# Side-chain substitutions in a minibinder against a HicB-like antitoxin domain protein

A binder at this site must satisfy the backbone hydrogen-bonding groups of an exposed β-strand while accommodating the mixture of nonpolar, polar and charged side chains around it. The target is the HicB-like antitoxin of toxin-antitoxin system domain-containing protein from Burkholderia gladioli, and the binder is a 94-residue minibinder.

Target sequence: MEYPIYITRLGMHRYHGALPDFPAVQAAGGSYAELHALAARAVITCYDKQARLIPPPTTDMVILQASAFDTGKGIWRFVDIDIGGLRSTSLRVELCLPRQVVHDIDRMAKALGTTRELVVSLMCERGGHPACGVGPDRLAPAALPALPLM

Starting binder sequence: GRLLDIEIEVEIEDDDDGRRRVYRFRERVEVDDDDDDDTRITIKIKFGGRRFTIDIFIGKDNDINVDKPDDVDARTFIRDLGDNRFRIIIRINL

Co-folded model of the target and the binder:
Amino acid sequence: MEYPIYITRLGMHRYHGALPDFPAVQAAGGSYAELHALAARAVITCYDKQARLIPPPTTDMVILQASAFDTGKGIWRFVDIDIGGLRSTSLRVELCLPRQVVHDIDRMAKALGTTRELVVSLMCERGGHPACGVGPDRLAPAALPALPLM
Amino acid sequence: GRLLDIEIEVEIEDDDDGRRRVYRFRERVEVDDDDDDDTRITIKIKFGGRRFTIDIFIGKDNDINVDKPDDVDARTFIRDLGDNRFRIIIRINL
Repeated sequence: MEYPIYITRLGMHRYHGALPDFPAVQAAGGSYAELHALAARAVITCYDKQARLIPPPTTDMVILQASAFDTGKGIWRFVDIDIGGLRSTSLRVELCLPRQVVHDIDRMAKALGTTRELVVSLMCERGGHPACGVGPDRLAPAALPALPLM
Repeated sequence: GRLLDIEIEVEIEDDDDGRRRVYRFRERVEVDDDDDDDTRITIKIKFGGRRFTIDIFIGKDNDINVDKPDDVDARTFIRDLGDNRFRIIIRINL
């Protein structure tokens, strides 16, 4: 899966790369090929065998251009990261969901060209609130009103 | 050397009058990895009576660098399309 990387040239053979979708990951290398390999490895190291949600790539150039990553002194490129090969501590579960919830998940998956699983993971990450989880968060009653209509 | 096929798109928008124009170029260049000098592509554009020069440098391992005009807000995107094909998008706001 291709993720954006902002590359700044610091010297003849010194490149720095930052990834908006993985803000804790930075890489430095002597060529674009080395930089891309180091960036991809760093993402894999941070996420392999971890209970972290893997964010989808930010591909909208307007959003990337407006981000704090784009100083104007570098360039945007894209790095292929094999997130499908990551071994997460995932569980297989079976859920009984309202028909409308399943329909909304399927509609989003179709619009994004992706799977139900990734749509659910994205909603949990972007929401940052208990209503987006697979089950209710026992910390916040307000999560229940968000599930059926938000 | 290796033969590269490079698609270049330059979008210029003038925030003062709302004019927007897109310039498209396609360059086919041969790059010799045994040559220490970068391969250079020069793009010259005229917009609103003003001239813009953009230099694209291609080094070893398809290390592509873009020299943008000093006096403009320019943002650069590069996509590798595979098979030695690249798309370069440069957005300029005036």

All structures are computed models, and all effects on binding are predicted from them rather than measured.

In the starting model, binder strand 6 pairs with the target backbone at Trp76. Binder strand 5 meets target Ser31, Tyr32 and Arg77, and strand 7 reaches target Met61. Each candidate is built on the running best and compared with it.

## 1. Y23E

Y23E improves predicted affinity over the starting design and is carried forward. Binder position 23 lies in strand 2, where neither tyrosine nor glutamate makes lasting contact with the target. The substitution replaces an aromatic ring with a negative charge, but the contacts do not explain the gain.

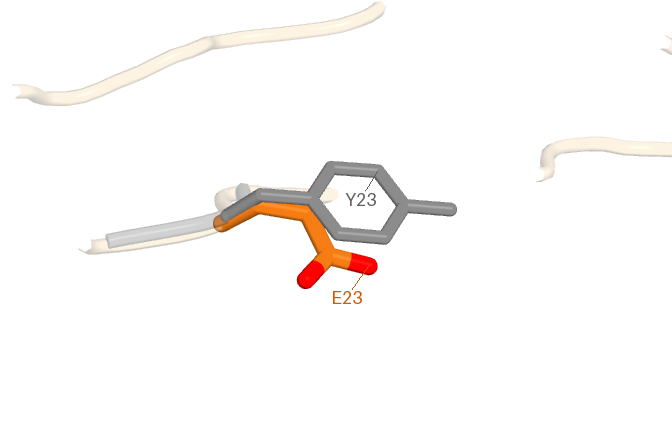
Y23E has no target residue near enough to draw; close-ups show the old side chain in gray, the new one in orange and target residues in blue. Throughout, dashed lines are the polar contacts of just the one model drawn; the text goes by what most predictions agree on, which may be fewer bonds.

## 2. D63N and I78V

With D63N and I78V, the binder is predicted to grip the target about as well as before, and the running best is unchanged. In strand 5, binder Asn63 keeps the hydrogen bond to the target Tyr32 backbone and adds one to Tyr15, while binder Asn65 loses its bond to Tyr32. In strand 6, the smaller Val78 preserves the backbone pairing but no longer reaches target Ile75. These gains and losses may offset each other.

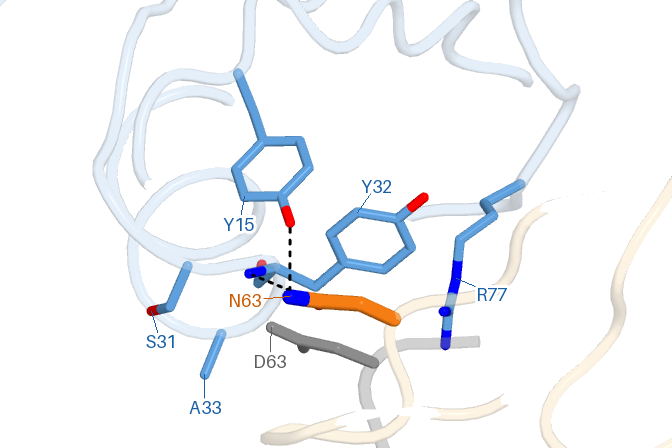
D63N is shown with target Tyr15, Ser31, Tyr32 and Arg77.

## 3. R75K and F77L

The candidate carrying R75K and F77L is predicted to underperform the running best and is set aside. In strand 6, binder Lys75 retains the hydrogen bond to the target Asp70 backbone but lacks arginine's salt bridge to that residue and its contact with target Gly72. Binder Leu77 still touches target Met61 and Trp76 but exchanges Leu64 for Phe78. Losing either the guanidinium group or the aromatic ring could account for the decline.

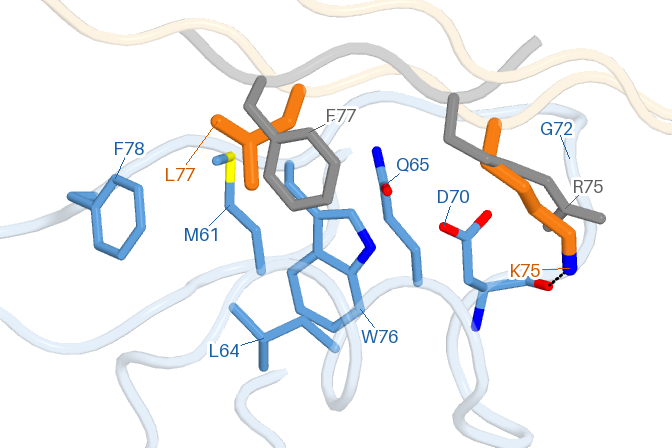
R75K and F77L are shown with target Met61, Leu64, Asp70, Gly72 and Trp76.

## 4. F77W

In the F77W variant, predicted recognition of the target is poorer than in the running best, so Phe77 stays. The binder's phenyl ring sits among target Met61, Leu64 and Trp76. The larger indole reaches target Gln65 and Phe78 but loses Leu64, and the backbone hydrogen bond between binder Asn62 and target Arg77 disappears. The extra bulk may shift how the binder sits.

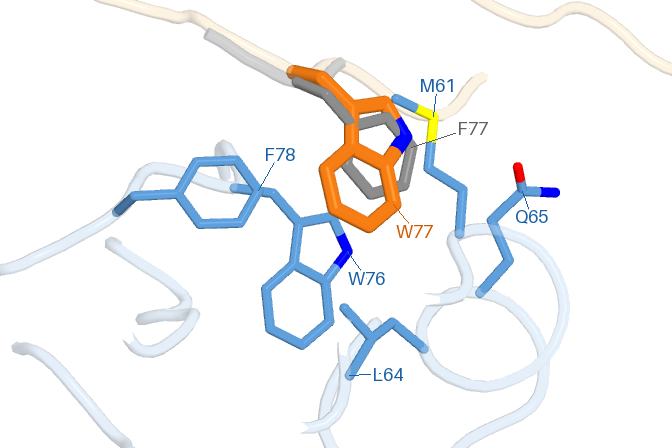
F77W is shown among target Met61, Leu64, Gln65, Trp76 and Phe78.

## 5. N62D

In the N62D variant, the modelled interaction keeps about the same strength, and the substitution is not adopted. Binder position 62, in strand 5, makes a backbone hydrogen bond to target Arg77 with either side chain, and the added charge yields no salt bridge. Elsewhere, binder Asp63 gains a hydrogen bond to target Tyr15, while binder Asn65 and Arg75 lose theirs to target Tyr32 and the Asp70 backbone, respectively.

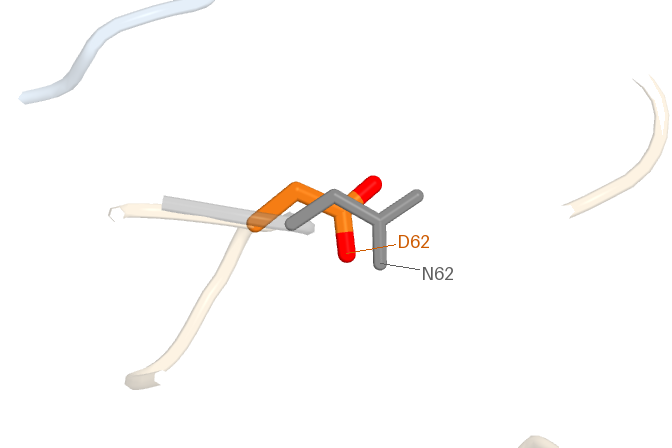
N62D is shown with no target residue close enough to draw.

## 6. F77L and I78E

F77L with I78E causes a large decline in predicted affinity, and neither is kept. The original binder residues lie against target Met61, Leu64 and the strand from Ile75 to Arg77. The candidate cannot be placed reliably on the target, so its contacts are unknown. A carboxylate near nonpolar Ile75 could compound the loss of the phenyl ring, although the effects are not separated here.

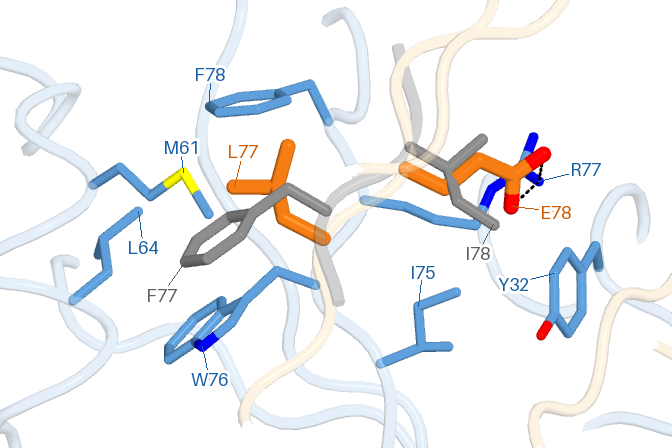
F77L and I78E are shown with target Met61, Leu64, Ile75, Trp76 and Arg77.

## 7. N65H

With N65H, the binder is predicted to grip the target better and becomes the running best. At this strand 5 position, asparagine hydrogen-bonds to target Tyr32, whereas histidine bonds to target Arg9. Binder Asp63 also moves its hydrogen bond from the Tyr32 backbone to target Tyr15. A neutral imidazole can accept a hydrogen bond from arginine and offers it a flat surface, which may suit this edge of the site.

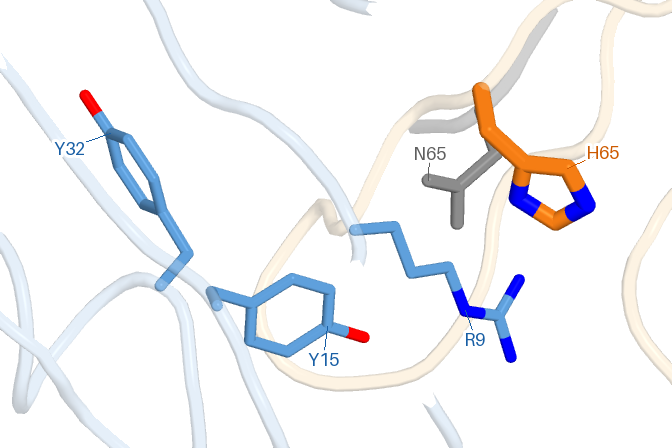
N65H is shown with target Arg9, Tyr15 and Tyr32.

## 8. F77L

F77L alone underperforms the running best in predicted binding and is discarded. Leucine again touches target Met61, Trp76 and Phe78 but misses Leu64. Binder Ile78 gains contact with target Ile75, while binder Arg91 loses contact with Met61. The isolated substitution suggests that hydrophobicity is insufficient here, and that a flat ring fills the space better than a branched chain.

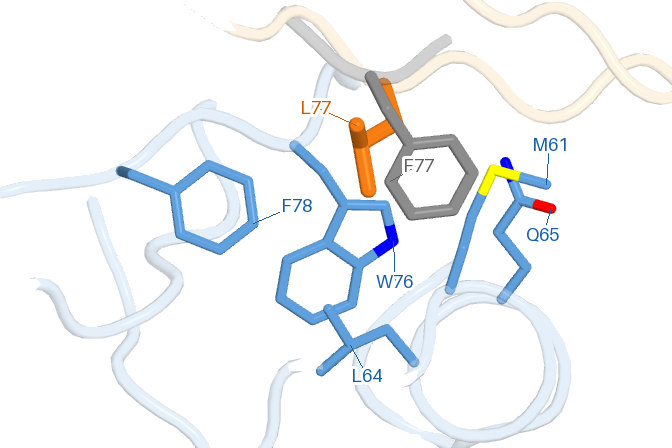
F77L is shown among target Met61, Leu64, Gln65, Trp76 and Phe78.

## 9. I78V and R91F

In the variant with I78V and R91F, predicted recognition improves over the running best, and both are carried forward. Binder Val78 maintains the pairing with target Trp76 and touches Arg77. In strand 7, Phe91 gives up arginine's hydrogen bond to target Gln65 and rests against both Met61 and Gln65. Binder Phe77 gains contact with target Gln65 and Phe78, and binder His65 now leans on target Arg9 without a hydrogen bond. Better nonpolar coverage of the target helix is a plausible cause, but neither substitution is tested alone.

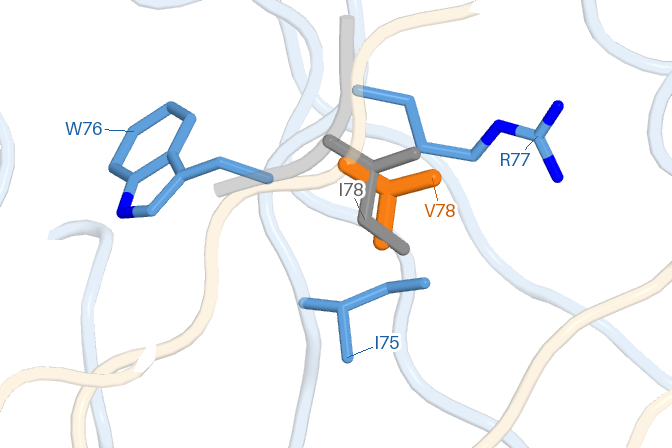
I78V is shown beside target Ile75, Trp76 and Arg77.

## 10. F77H

In the F77H variant, the predicted interaction is greatly weakened, and the running best stands. Histidine retains contact with target Met61, Leu64 and Trp76 and hydrogen-bonds to Gln65, but loses Phe78. Binder Asp63 and Ile64 also gain interactions with target Tyr32. The cost of removing water from a polar ring in largely nonpolar surroundings probably outweighs these additions.

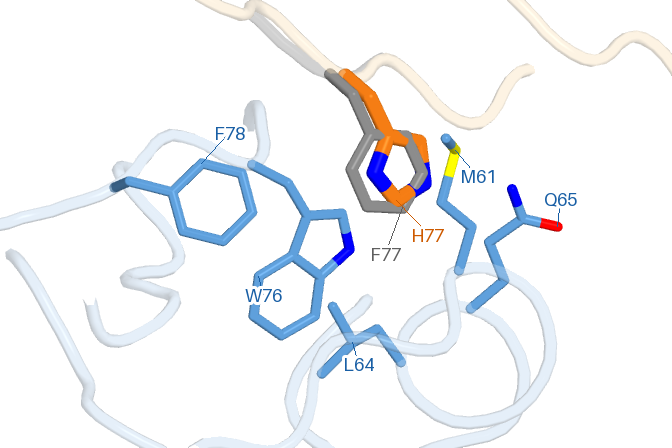
F77H is shown among target Met61, Leu64, Gln65, Trp76 and Phe78.

## 11. R75Q and R79E

R75Q with R79E produces a steep decline in predicted affinity, and the pair is rejected. In the running best, binder Arg75 and Arg79 form salt bridges from strand 6 to target Asp70 and Glu2, respectively. No dependable binding arrangement emerges for the candidate. Neutralizing the first charge and reversing the second would be expected to remove both bridges and repel Glu2, but each substitution's share is unknown.

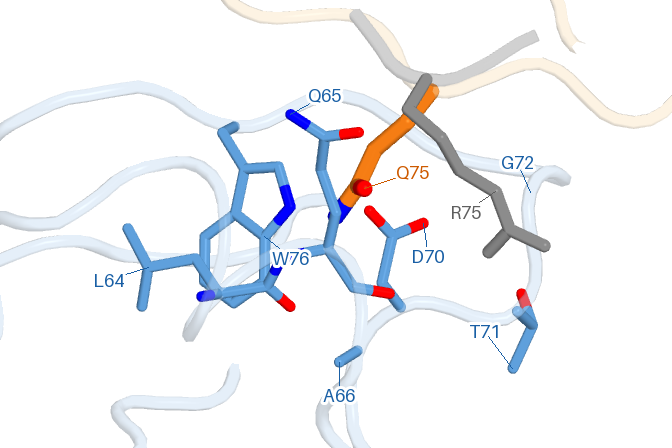
R75Q is shown with the variant laid onto the earlier design's pose, near target Gln65, Asp70, Thr71 and Gly72.

## 12. N62W and F77Y

With N62W and F77Y, the binder is predicted to grip the target far less well, and neither is retained. Its position on the target is too uncertain to assign contacts. Tyrosine would bring a hydroxyl into the largely nonpolar patch around target Leu64 and Trp76, while tryptophan would add bulk where binder Asn62 bonds to target Arg77. Either or both could be responsible.

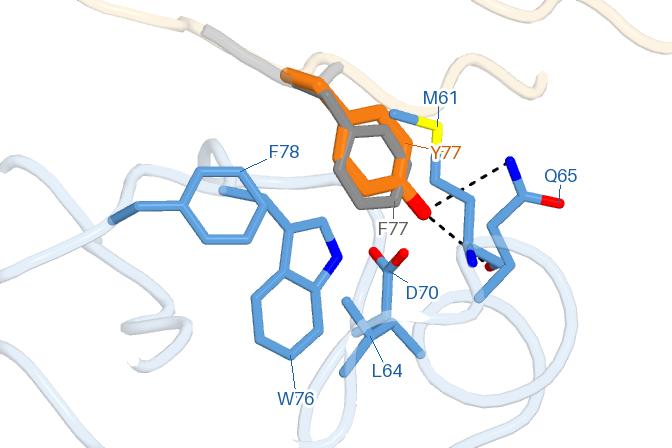
F77Y is shown with target Met61, Leu64, Gln65, Asp70, Trp76 and Phe78.

## 13. D35T and D63N

The candidate carrying D35T and D63N is predicted to outperform the running best and replaces it. Binder loop position 35 has no persistent target contact before or after, but its neighbour Asp36 gains a hydrogen bond to target His13. Binder Asn63, like the aspartate, touches target Tyr15 and Ser31 and bonds to the Tyr32 backbone. A repositioned loop or reduced negative charge may help, though the gain cannot be assigned to either substitution.

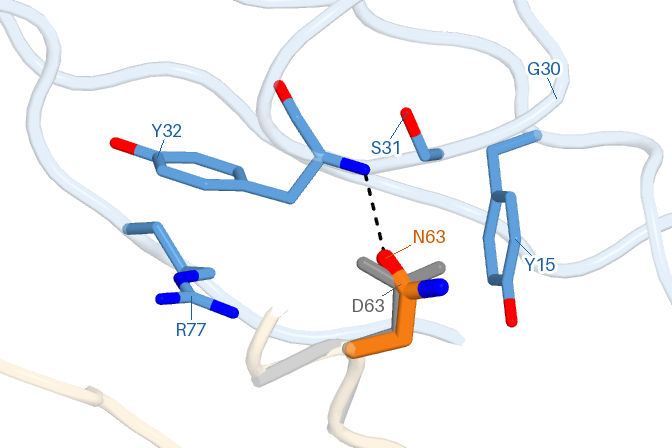
D63N is shown with target Tyr15, Gly30, Ser31, Tyr32 and Arg77.

## 14. R51E

In the R51E variant, predicted recognition is about equal to that of the running best, which keeps Arg51. Neither side chain at this position in binder strand 4 engages the target consistently, which probably explains why the charge reversal is tolerated.

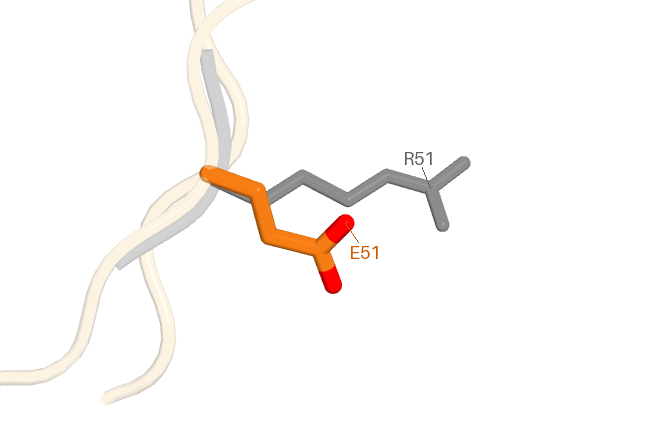
R51E is shown with no target residue near enough to appear.

## 15. F91E

In the F91E variant, the modelled interaction is much weaker, so Phe91 remains. Binder Glu91 hydrogen-bonds to target Gln65 but loses the ring's packing against Met61 and Gln65. Both arginine and phenylalanine can cover Met61 from this position, suggesting that a hydrogen bond compensates poorly for leaving that surface. The negative charge may add to the penalty.

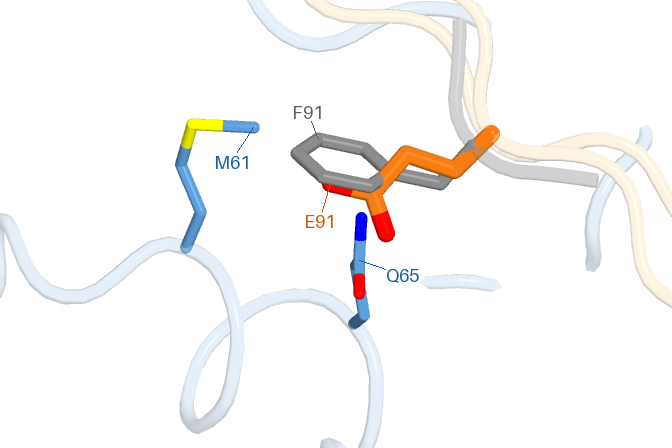
F91E is shown beside target Met61 and Gln65.

## 16. D37E and N62D

D37E with N62D brings no clear departure from the running best in predicted affinity, and neither is adopted. Binder loop position 37 remains acidic and forms no stable contact with the target. Binder Asp62 preserves the backbone hydrogen bond to target Arg77, leaving the interface essentially unchanged.

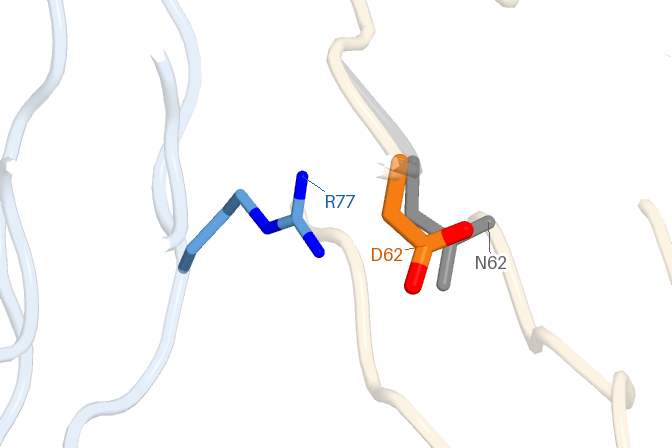
N62D is shown beside target Arg77.

## 17. N62D

With N62D alone, the binder is expected to grip the target about as well as the running best, which retains Asn62. The backbone hydrogen bond to target Arg77 again persists. Together with candidates 5 and 16, this suggests that the contact is indifferent to the choice between an amide and a similarly sized carboxylate.

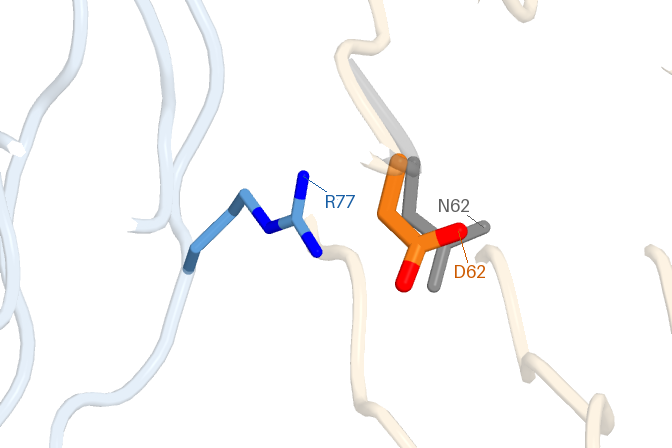
N62D is shown in close-up with target Arg77.

## The final design and the target's preferences

The best design overall is candidate 13, which carries Y23E, D35T, D63N, N65H, I78V and R91F. Its predicted binding is far better than that of the starting design, and its interface is modelled with confidence.

Final binder sequence: GRLLDIEIEVEIEDDDDGRRRVERFRERVEVDDDTDDDTRITIKIKFGGRRFTIDIFIGKDNNIHVDKPDDVDARTFVRDLGDNRFRIIIFINL

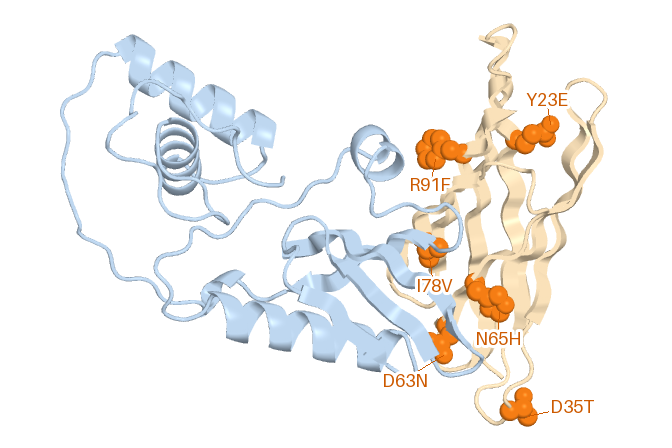
The final complex is shown with the target in pale blue, the binder in pale orange and side chains that differ from the start as orange spheres.

The predictions favor a binder strand that pairs with target Trp76 through the backbone at positions 76 and 78, with a nonpolar residue such as valine or isoleucine at 78. Between them, phenylalanine at binder position 77 suits the patch formed by target Met61, Leu64 and Trp76 better than leucine, tryptophan or histidine does. Binder Ile89 and Phe91 extend the nonpolar cover over Met61. Arginines at binder positions 75 and 79 complement target Asp70 and Glu2, although the evidence for them comes only from paired substitutions.

Along binder strand 5, the predictions favor histidine at position 65, beside target Arg9, and accept asparagine or aspartate at 62 and 63. Binder Asp36 adds a loop contact with target Met12 and His13, while the benefit of binder Glu23 remains unexplained.

The models disfavor changing the size or polarity of binder Phe77 and placing glutamate at 91. They also disfavor the combinations that put glutamate at 78 or remove the strand 6 arginines. At binder positions 77 and 91, a new hydrogen bond to target Gln65 is predicted to be a poor exchange for a well-fitted phenyl ring.